# Editing a minibinder against a carrier domain-containing protein

The target is a carrier domain-containing protein from an Actinomycetes bacterium, possibly a single domain of it.

Target sequence: MISDPLELKVVAVVTRELSVPPGSINLLSTSDDVDRWDSLGHLQICMALEAEFGVSPGLEEVGQINSVPAIIEYLRGMGI

Starting binder: NSEKSLKDLSEEQRKLFKEFLKEAVPVLKEIRGYFDMSSPEDKAAFDQLVREAVEIVYEEVLKKLQ

Here is the predicted structure of the unmutated complex.
């Protein structure tokens, strides 16, 4: 199913921070598709990304990384 | 952070901002319980409330620079 280590970590971070059941989050999940992914959940995700990967997204990036693919693209762009 | 960059804050201010946000999360979680998050209108209202809370924290931290 998911075998890329970065993809696995991102899905795990989002799942954990949103407190959703295992399997609720996949590589296509977005804030529009996941009810628990509201602005508070998104804030928690961004704080967790900093803790996990050492990144500090600015306000523009926070608004743009509102899906699993966008988060992965952001982290790849940061050299992770 | 709404439309402000964390780069505009000193290192000490950034730490304080994150500390205030960590303290705000449990309160915002409690407040979310008063919203029907399956309702698009309630979700939008809660999302706006979170954005306003973050902006207030950012502005209060920025003032401490001065």
């Amino acid at each position: 199913m998911i075998s890329d280590p970065l993809e696995l970590k991102v899905v795990a971070v989002v799942t954990r921070e949103l407190s959703v059941p295992p399997g609720s989050i996949n590589l296509l999940s977005t804030s529009d598709d996941v009810d628990r992914w509201d602005s508070l959940g998104h804030l928690q995700i961004c704080m967790a990304l900093e803790a996990e990967f050492g990144v500090s997204p600015g306000l523009e990036e926070v608004g743009q990384i509102n899906s699993v693919p966008a988060i992965i693209e952001y982290l790849r762009g940061m050299g992770i | 952070n709404s439309e402000k960059s964390l780069k505009d804050l000193s290192e000490e201010q950034r730490k304080l901002f994150k500390e205030f946000l960590k303290e705000a999360v449990p309160v915002l979680k409690e407040i979310r319980g008063y919203f029907d998050m399956s309702s698009p209108e309630d979700k939008a209202a809660f999302d706006q409330l979170v954005r306003e809370a973050v902006e207030i924290v950012y502005e209060e931290v920025l003032k401490k620079l001065q």

All structures and outcomes here are computed predictions, and none comes from an experiment.

## Mutant 1: S2P and K4P

S2P and K4P put two prolines in the binder's opening loop, and computed binding stays about level. Position 2 has no lasting target contact either way, while proline at position 4 rests against target L59 as lysine does. The starting binder remains the best design so far.

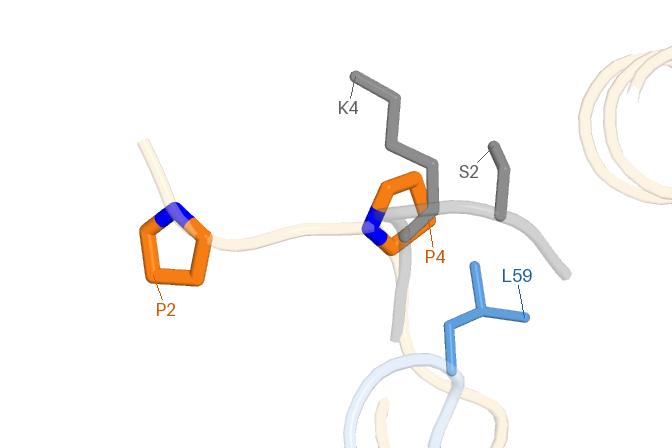
S2P and K4P are shown with target L59, with old side chains gray, new ones orange and target residues blue. Throughout, dashed lines are the polar contacts of just the one model drawn; the text counts only contacts that most of the models share.

## Mutant 2: K18M and K29H

With K18M and K29H in the binder's first helix, computed binding goes up. Methionine gives up lysine's salt bridge to target E50, but still lies against it and also reaches target M47. Histidine keeps the contact with target L40 and adds a hydrogen bond to target Q44. Either the nonpolar packing or the new bond could account for the gain. Both edits carry forward.

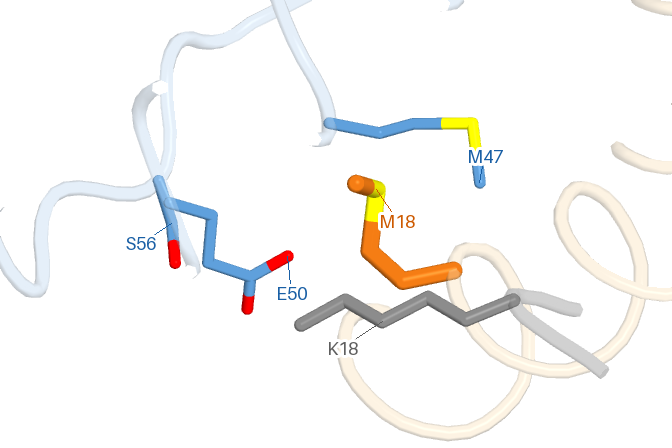
K18M is shown with target M47, E50 and S56.

## Mutant 3: M18A and L28R

The first-helix pair M18A and L28R is far inferior by the score. Beforehand, binder M18 meets target M47 and E50, and binder L28 meets target L40. The mutant cannot be placed reliably, so its contacts are unknown. Plausibly, alanine is too short to replace methionine, or charged arginine suits the target's leucine poorly. Neither edit is kept.

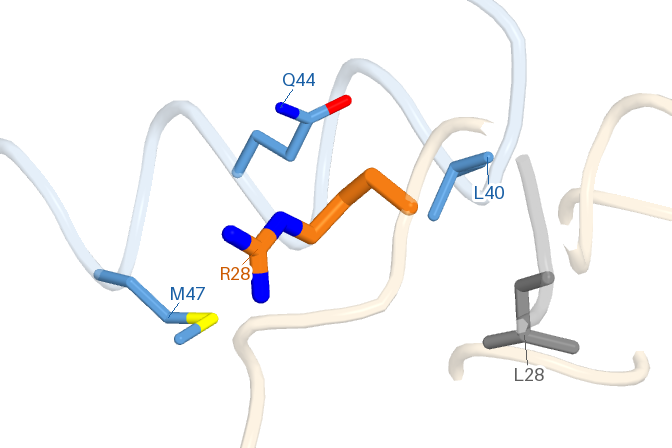
L28R is overlaid on the earlier design's pose, with target L40, Q44 and M47.

## Mutant 4: L28F and D47L

L28F in the first helix and D47L in the second send computed binding sharply down, and both are dropped. Again the bound arrangement is uncertain. Binder D47 hydrogen-bonds to the side chain and backbone of target S39, which a leucine side chain cannot do. Phenylalanine stays nonpolar but may be too bulky beside target L40.

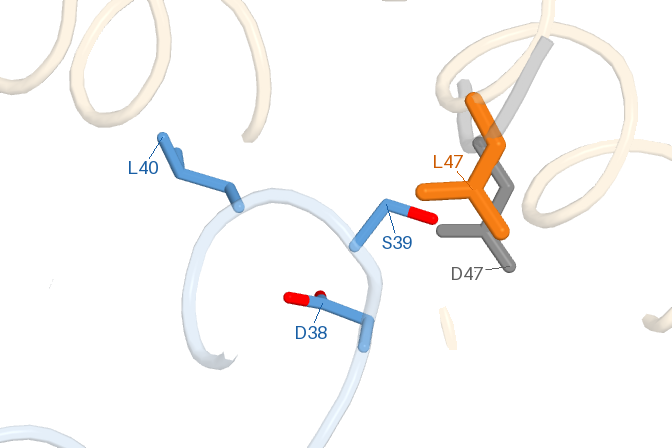
D47L is overlaid on the earlier design's pose, with target D38, S39 and L40.

## Mutant 5: F17Y and L21F

F17Y and L21F, both in the first helix, make a mutant that is greatly inferior by the score. Before the edits, binder F17 only grazes target L59, while binder L21 sits against target M47. No dependable pose emerges afterward, so crowding by the larger side chains is only a guess. The best design so far stands.

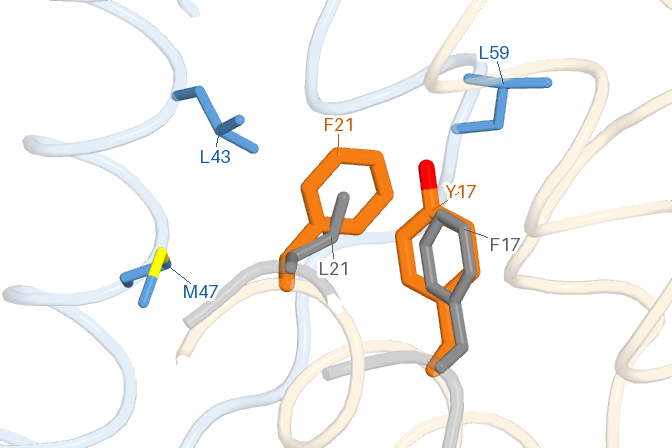
F17Y and L21F appear with target L43, M47 and L59.

## Mutant 6: S5D and H29Q

After S5D in the opening loop and H29Q in the first helix, computed binding goes up substantially. Aspartate brushes target G58 as well as L59. Glutamine stays against target L40 but loses histidine's contact with target Q44, hydrogen bond included.

These local changes explain little. Elsewhere, however, binder K7 now meets target G58, and binder R14 gains a salt bridge to target E50 and a hydrogen bond to the backbone of target P57. This end of the binder may settle more closely, though neither edit can be credited alone. Both carry forward.

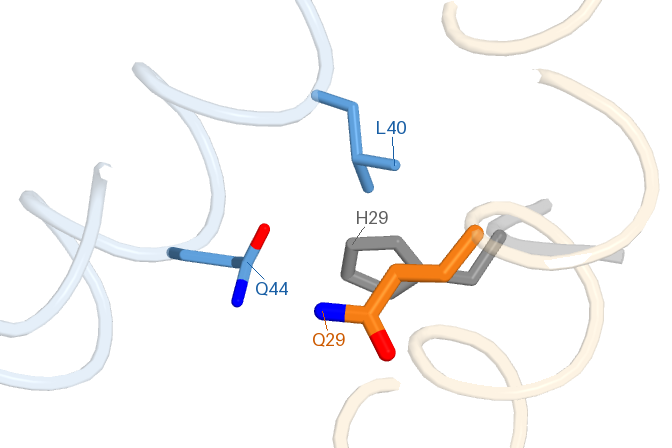
H29Q is shown with target L40 and Q44.

## Mutant 7: K4P, V54I and K64A

Combining the loop edit K4P with V54I and K64A in the second helix brings computed binding down. Proline makes fuller contact with target L59 than lysine does, position 54 stays against target L43, and position 64 has no stable partner on the target. The contacts do not explain the loss, and the edits are discarded.

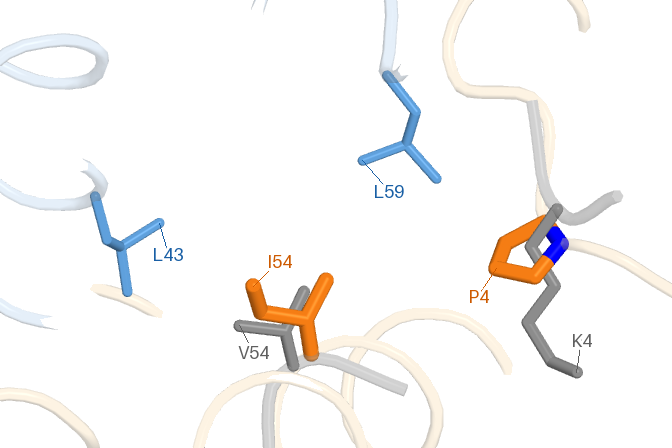
V54I and K4P appear with target L43 and L59.

## Mutant 8: V54I and K64A

V54I and K64A alone leave computed binding essentially unchanged and are not kept. Isoleucine, a slightly larger branched side chain, meets target L43 as valine does, and binder M37 picks up a contact with target D38. Since mutant 7 differs only by K4P, the proline appears responsible for that loss, perhaps by restricting the loop's backbone.

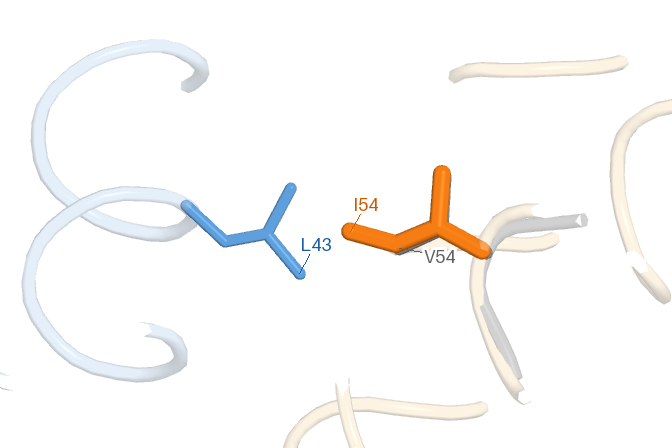
V54I is shown with target L43.

## Mutant 9: L6A and L21R

With L6A in the opening loop and L21R in the first helix, the mutant is far inferior by the score. Alanine loses leucine's contact with target G58. Arginine retains target M47 but loses target L43, and its charge probably fits this nonpolar patch badly. Other binder contacts disappear too: K7 with target G58, R14 with the backbone of target P57, and M18 with target M47. Both edits are dropped.

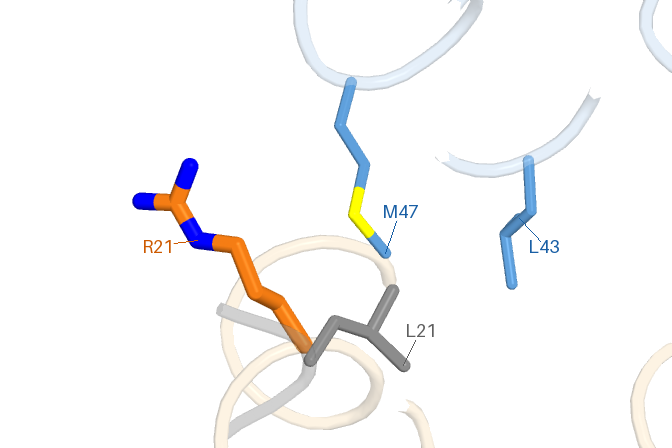
L21R appears with target L43 and M47.

## Mutant 10: L6E, M18R and D47S

L6E, M18R and D47S span the opening loop and both helices, and computed binding goes down steeply. Glutamate trades the contact with target G58 for a position near the like-charged target E50. Arginine gains a salt bridge to E50 and a hydrogen bond to target S56, but leaves target M47. Serine still hydrogen-bonds to target S39, though no longer to its backbone.

Meanwhile, binder K7 and R14 lose their salt bridges, so the new charge pair may come at the expense of existing ones. None of the edits is kept.

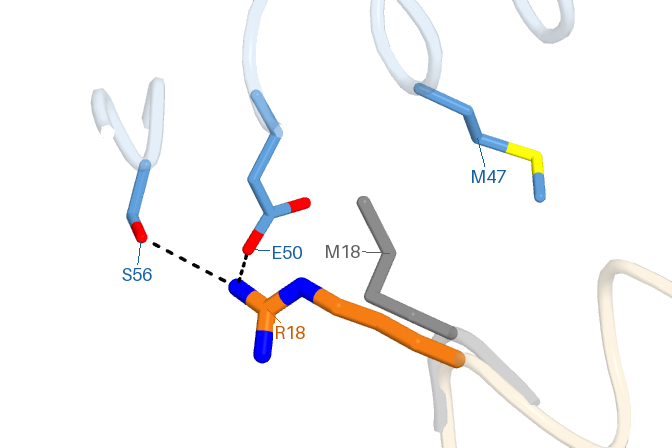
M18R is shown with target M47, E50 and S56.

## Mutant 11: K22Q and S38K

K22Q in the first helix and S38K in the loop between the helices roughly tie with the best design so far. Glutamine lies more fully against target M47 than lysine does, while position 38 has no persistent target contact in either form. The extra packing brings no evident benefit, and neither edit carries forward.

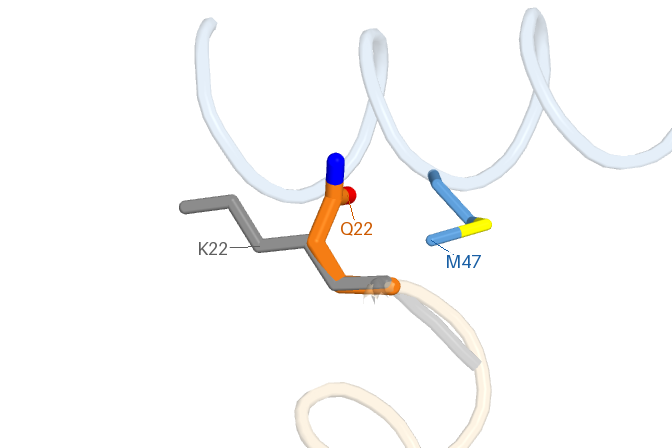
K22Q appears with target M47.

## Mutant 12: E11P, I56S and K64A

The mutant bearing E11P in the first helix and I56S and K64A in the second is superior by the score. None of these binder positions steadily touches the target, before or after. Binder Q29 does gain a hydrogen bond to target Q44, which suggests an indirect effect on how the helices sit, but its cause is unclear. All three edits carry forward.

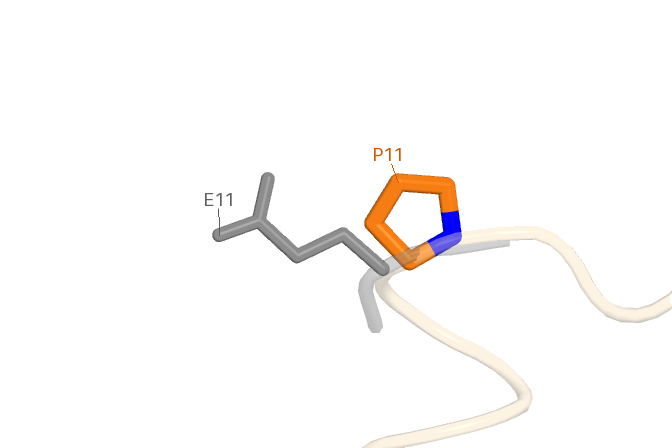
E11P is shown with no target residue near enough to draw.

## Mutant 13: K4P and K22Q

Pairing K4P with K22Q takes computed binding down, so neither is retained. Loop position 4 skims target L59 with either side chain, and glutamine again makes fuller contact with target M47. The hydrogen bond from binder Q29 to target Q44 disappears, which may contribute to the decline.

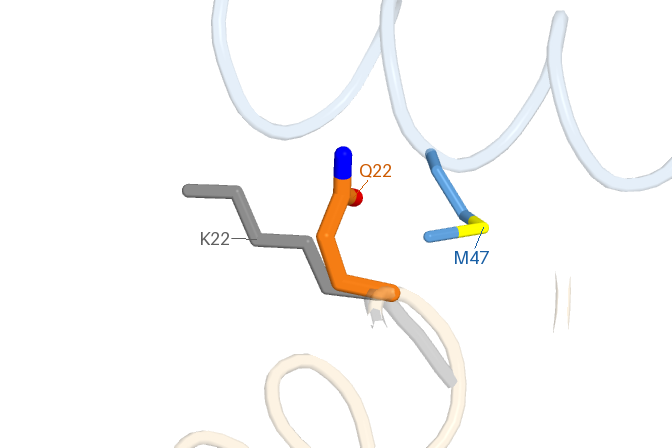
K22Q is shown with target M47.

## Mutant 14: R51A and V54I

With R51A and V54I in the second helix, computed binding holds about steady. Position 51 has no regular target contact to lose, and isoleucine again stands in for valine against target L43. The best design so far is unchanged.

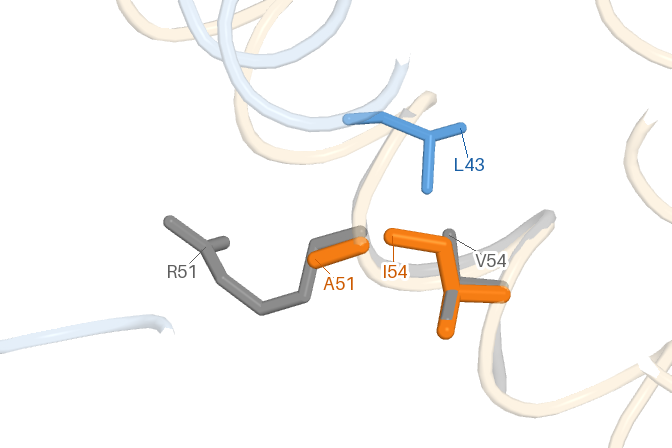
R51A and V54I appear with target L43.

## Mutant 15: K4P and V54I

K4P together with V54I is inferior by the score and is set aside. Both the loop's light touch on target L59 and the second helix's contact with target L43 persist, but binder Q29 again loses its bond to target Q44. Proline is the likelier cause, although mutant 1 tolerates it, so its cost seems to depend on the surrounding sequence.

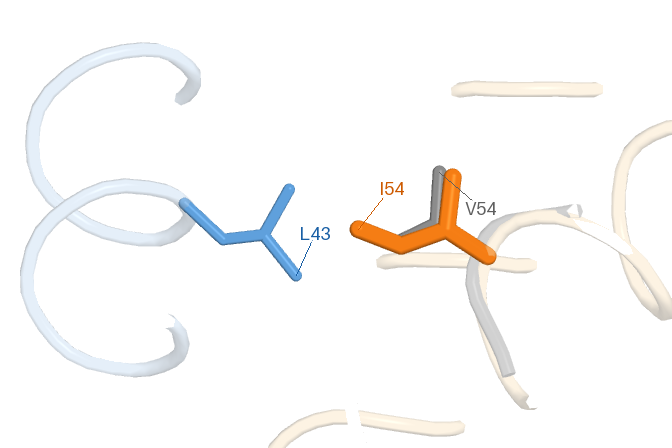
V54I is shown with target L43.

## Mutant 16: K7N and R14K

K7N in the opening loop and R14K in the first helix drive computed binding far down, and both are rejected. Neutral asparagine loses the salt bridge to target E61 and only grazes target G58. Lysine keeps arginine's charge, yet holds none of its contacts with target E50, S56 and P57. Arginine's longer reach and forked tip may be what lets it engage an acid and a backbone together. Binder L6 and V25 also lose contact with target G58 and M47, respectively.

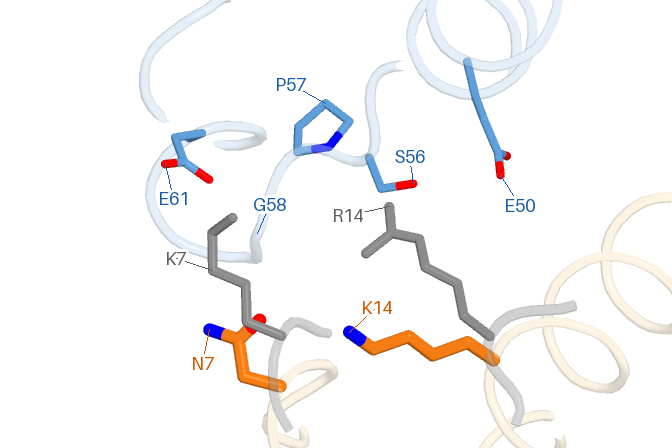
K7N and R14K appear with target E50, S56, P57, G58 and E61.

## What this target wants from a binder

The overall best is mutant 12, which is far superior to the start by the score and has a confidently predicted interface. It carries S5D, E11P, K18M, K29Q, I56S and K64A.

Final binder: NSEKDLKDLSPEQRKLFMEFLKEAVPVLQEIRGYFDMSSPEDKAAFDQLVREAVESVYEEVLKALQ

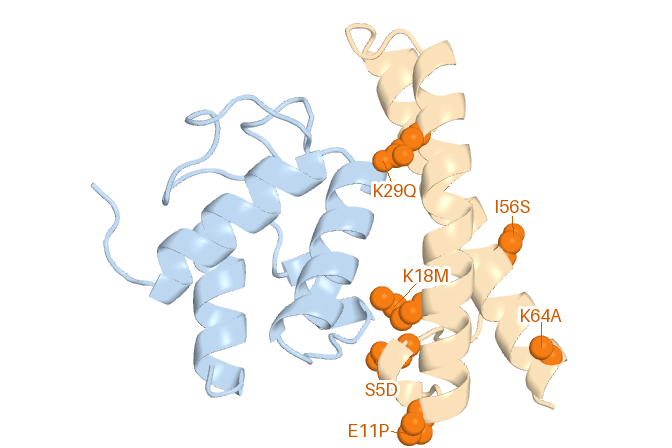
The final complex shows the target in pale blue, the binder in pale orange and side chains that differ from the start as orange spheres.

The predictions favor a nonpolar binder face over target L40, L43 and M47, supplied by M18, L21, V25, L28, F46, V50 and V54, with binder L6 against target G58. Position 54 accepts either valine or isoleucine.

Around that face, they favor well-placed polar side chains. Positive binder K7, R14 and R32 pair with target E61, E50 and D38, respectively. Binder D47 hydrogen-bonds to target S39, and binder Q29 to target Q44.

They disfavor proline at binder position 4 in the improved designs. Other warnings come from combined edits and are less certain individually: avoid arginine or phenylalanine at 21 and 28, alanine or a charged residue at 6 and 18, and replacing K7, R14 or D47, even when the swap looks as mild as arginine to lysine.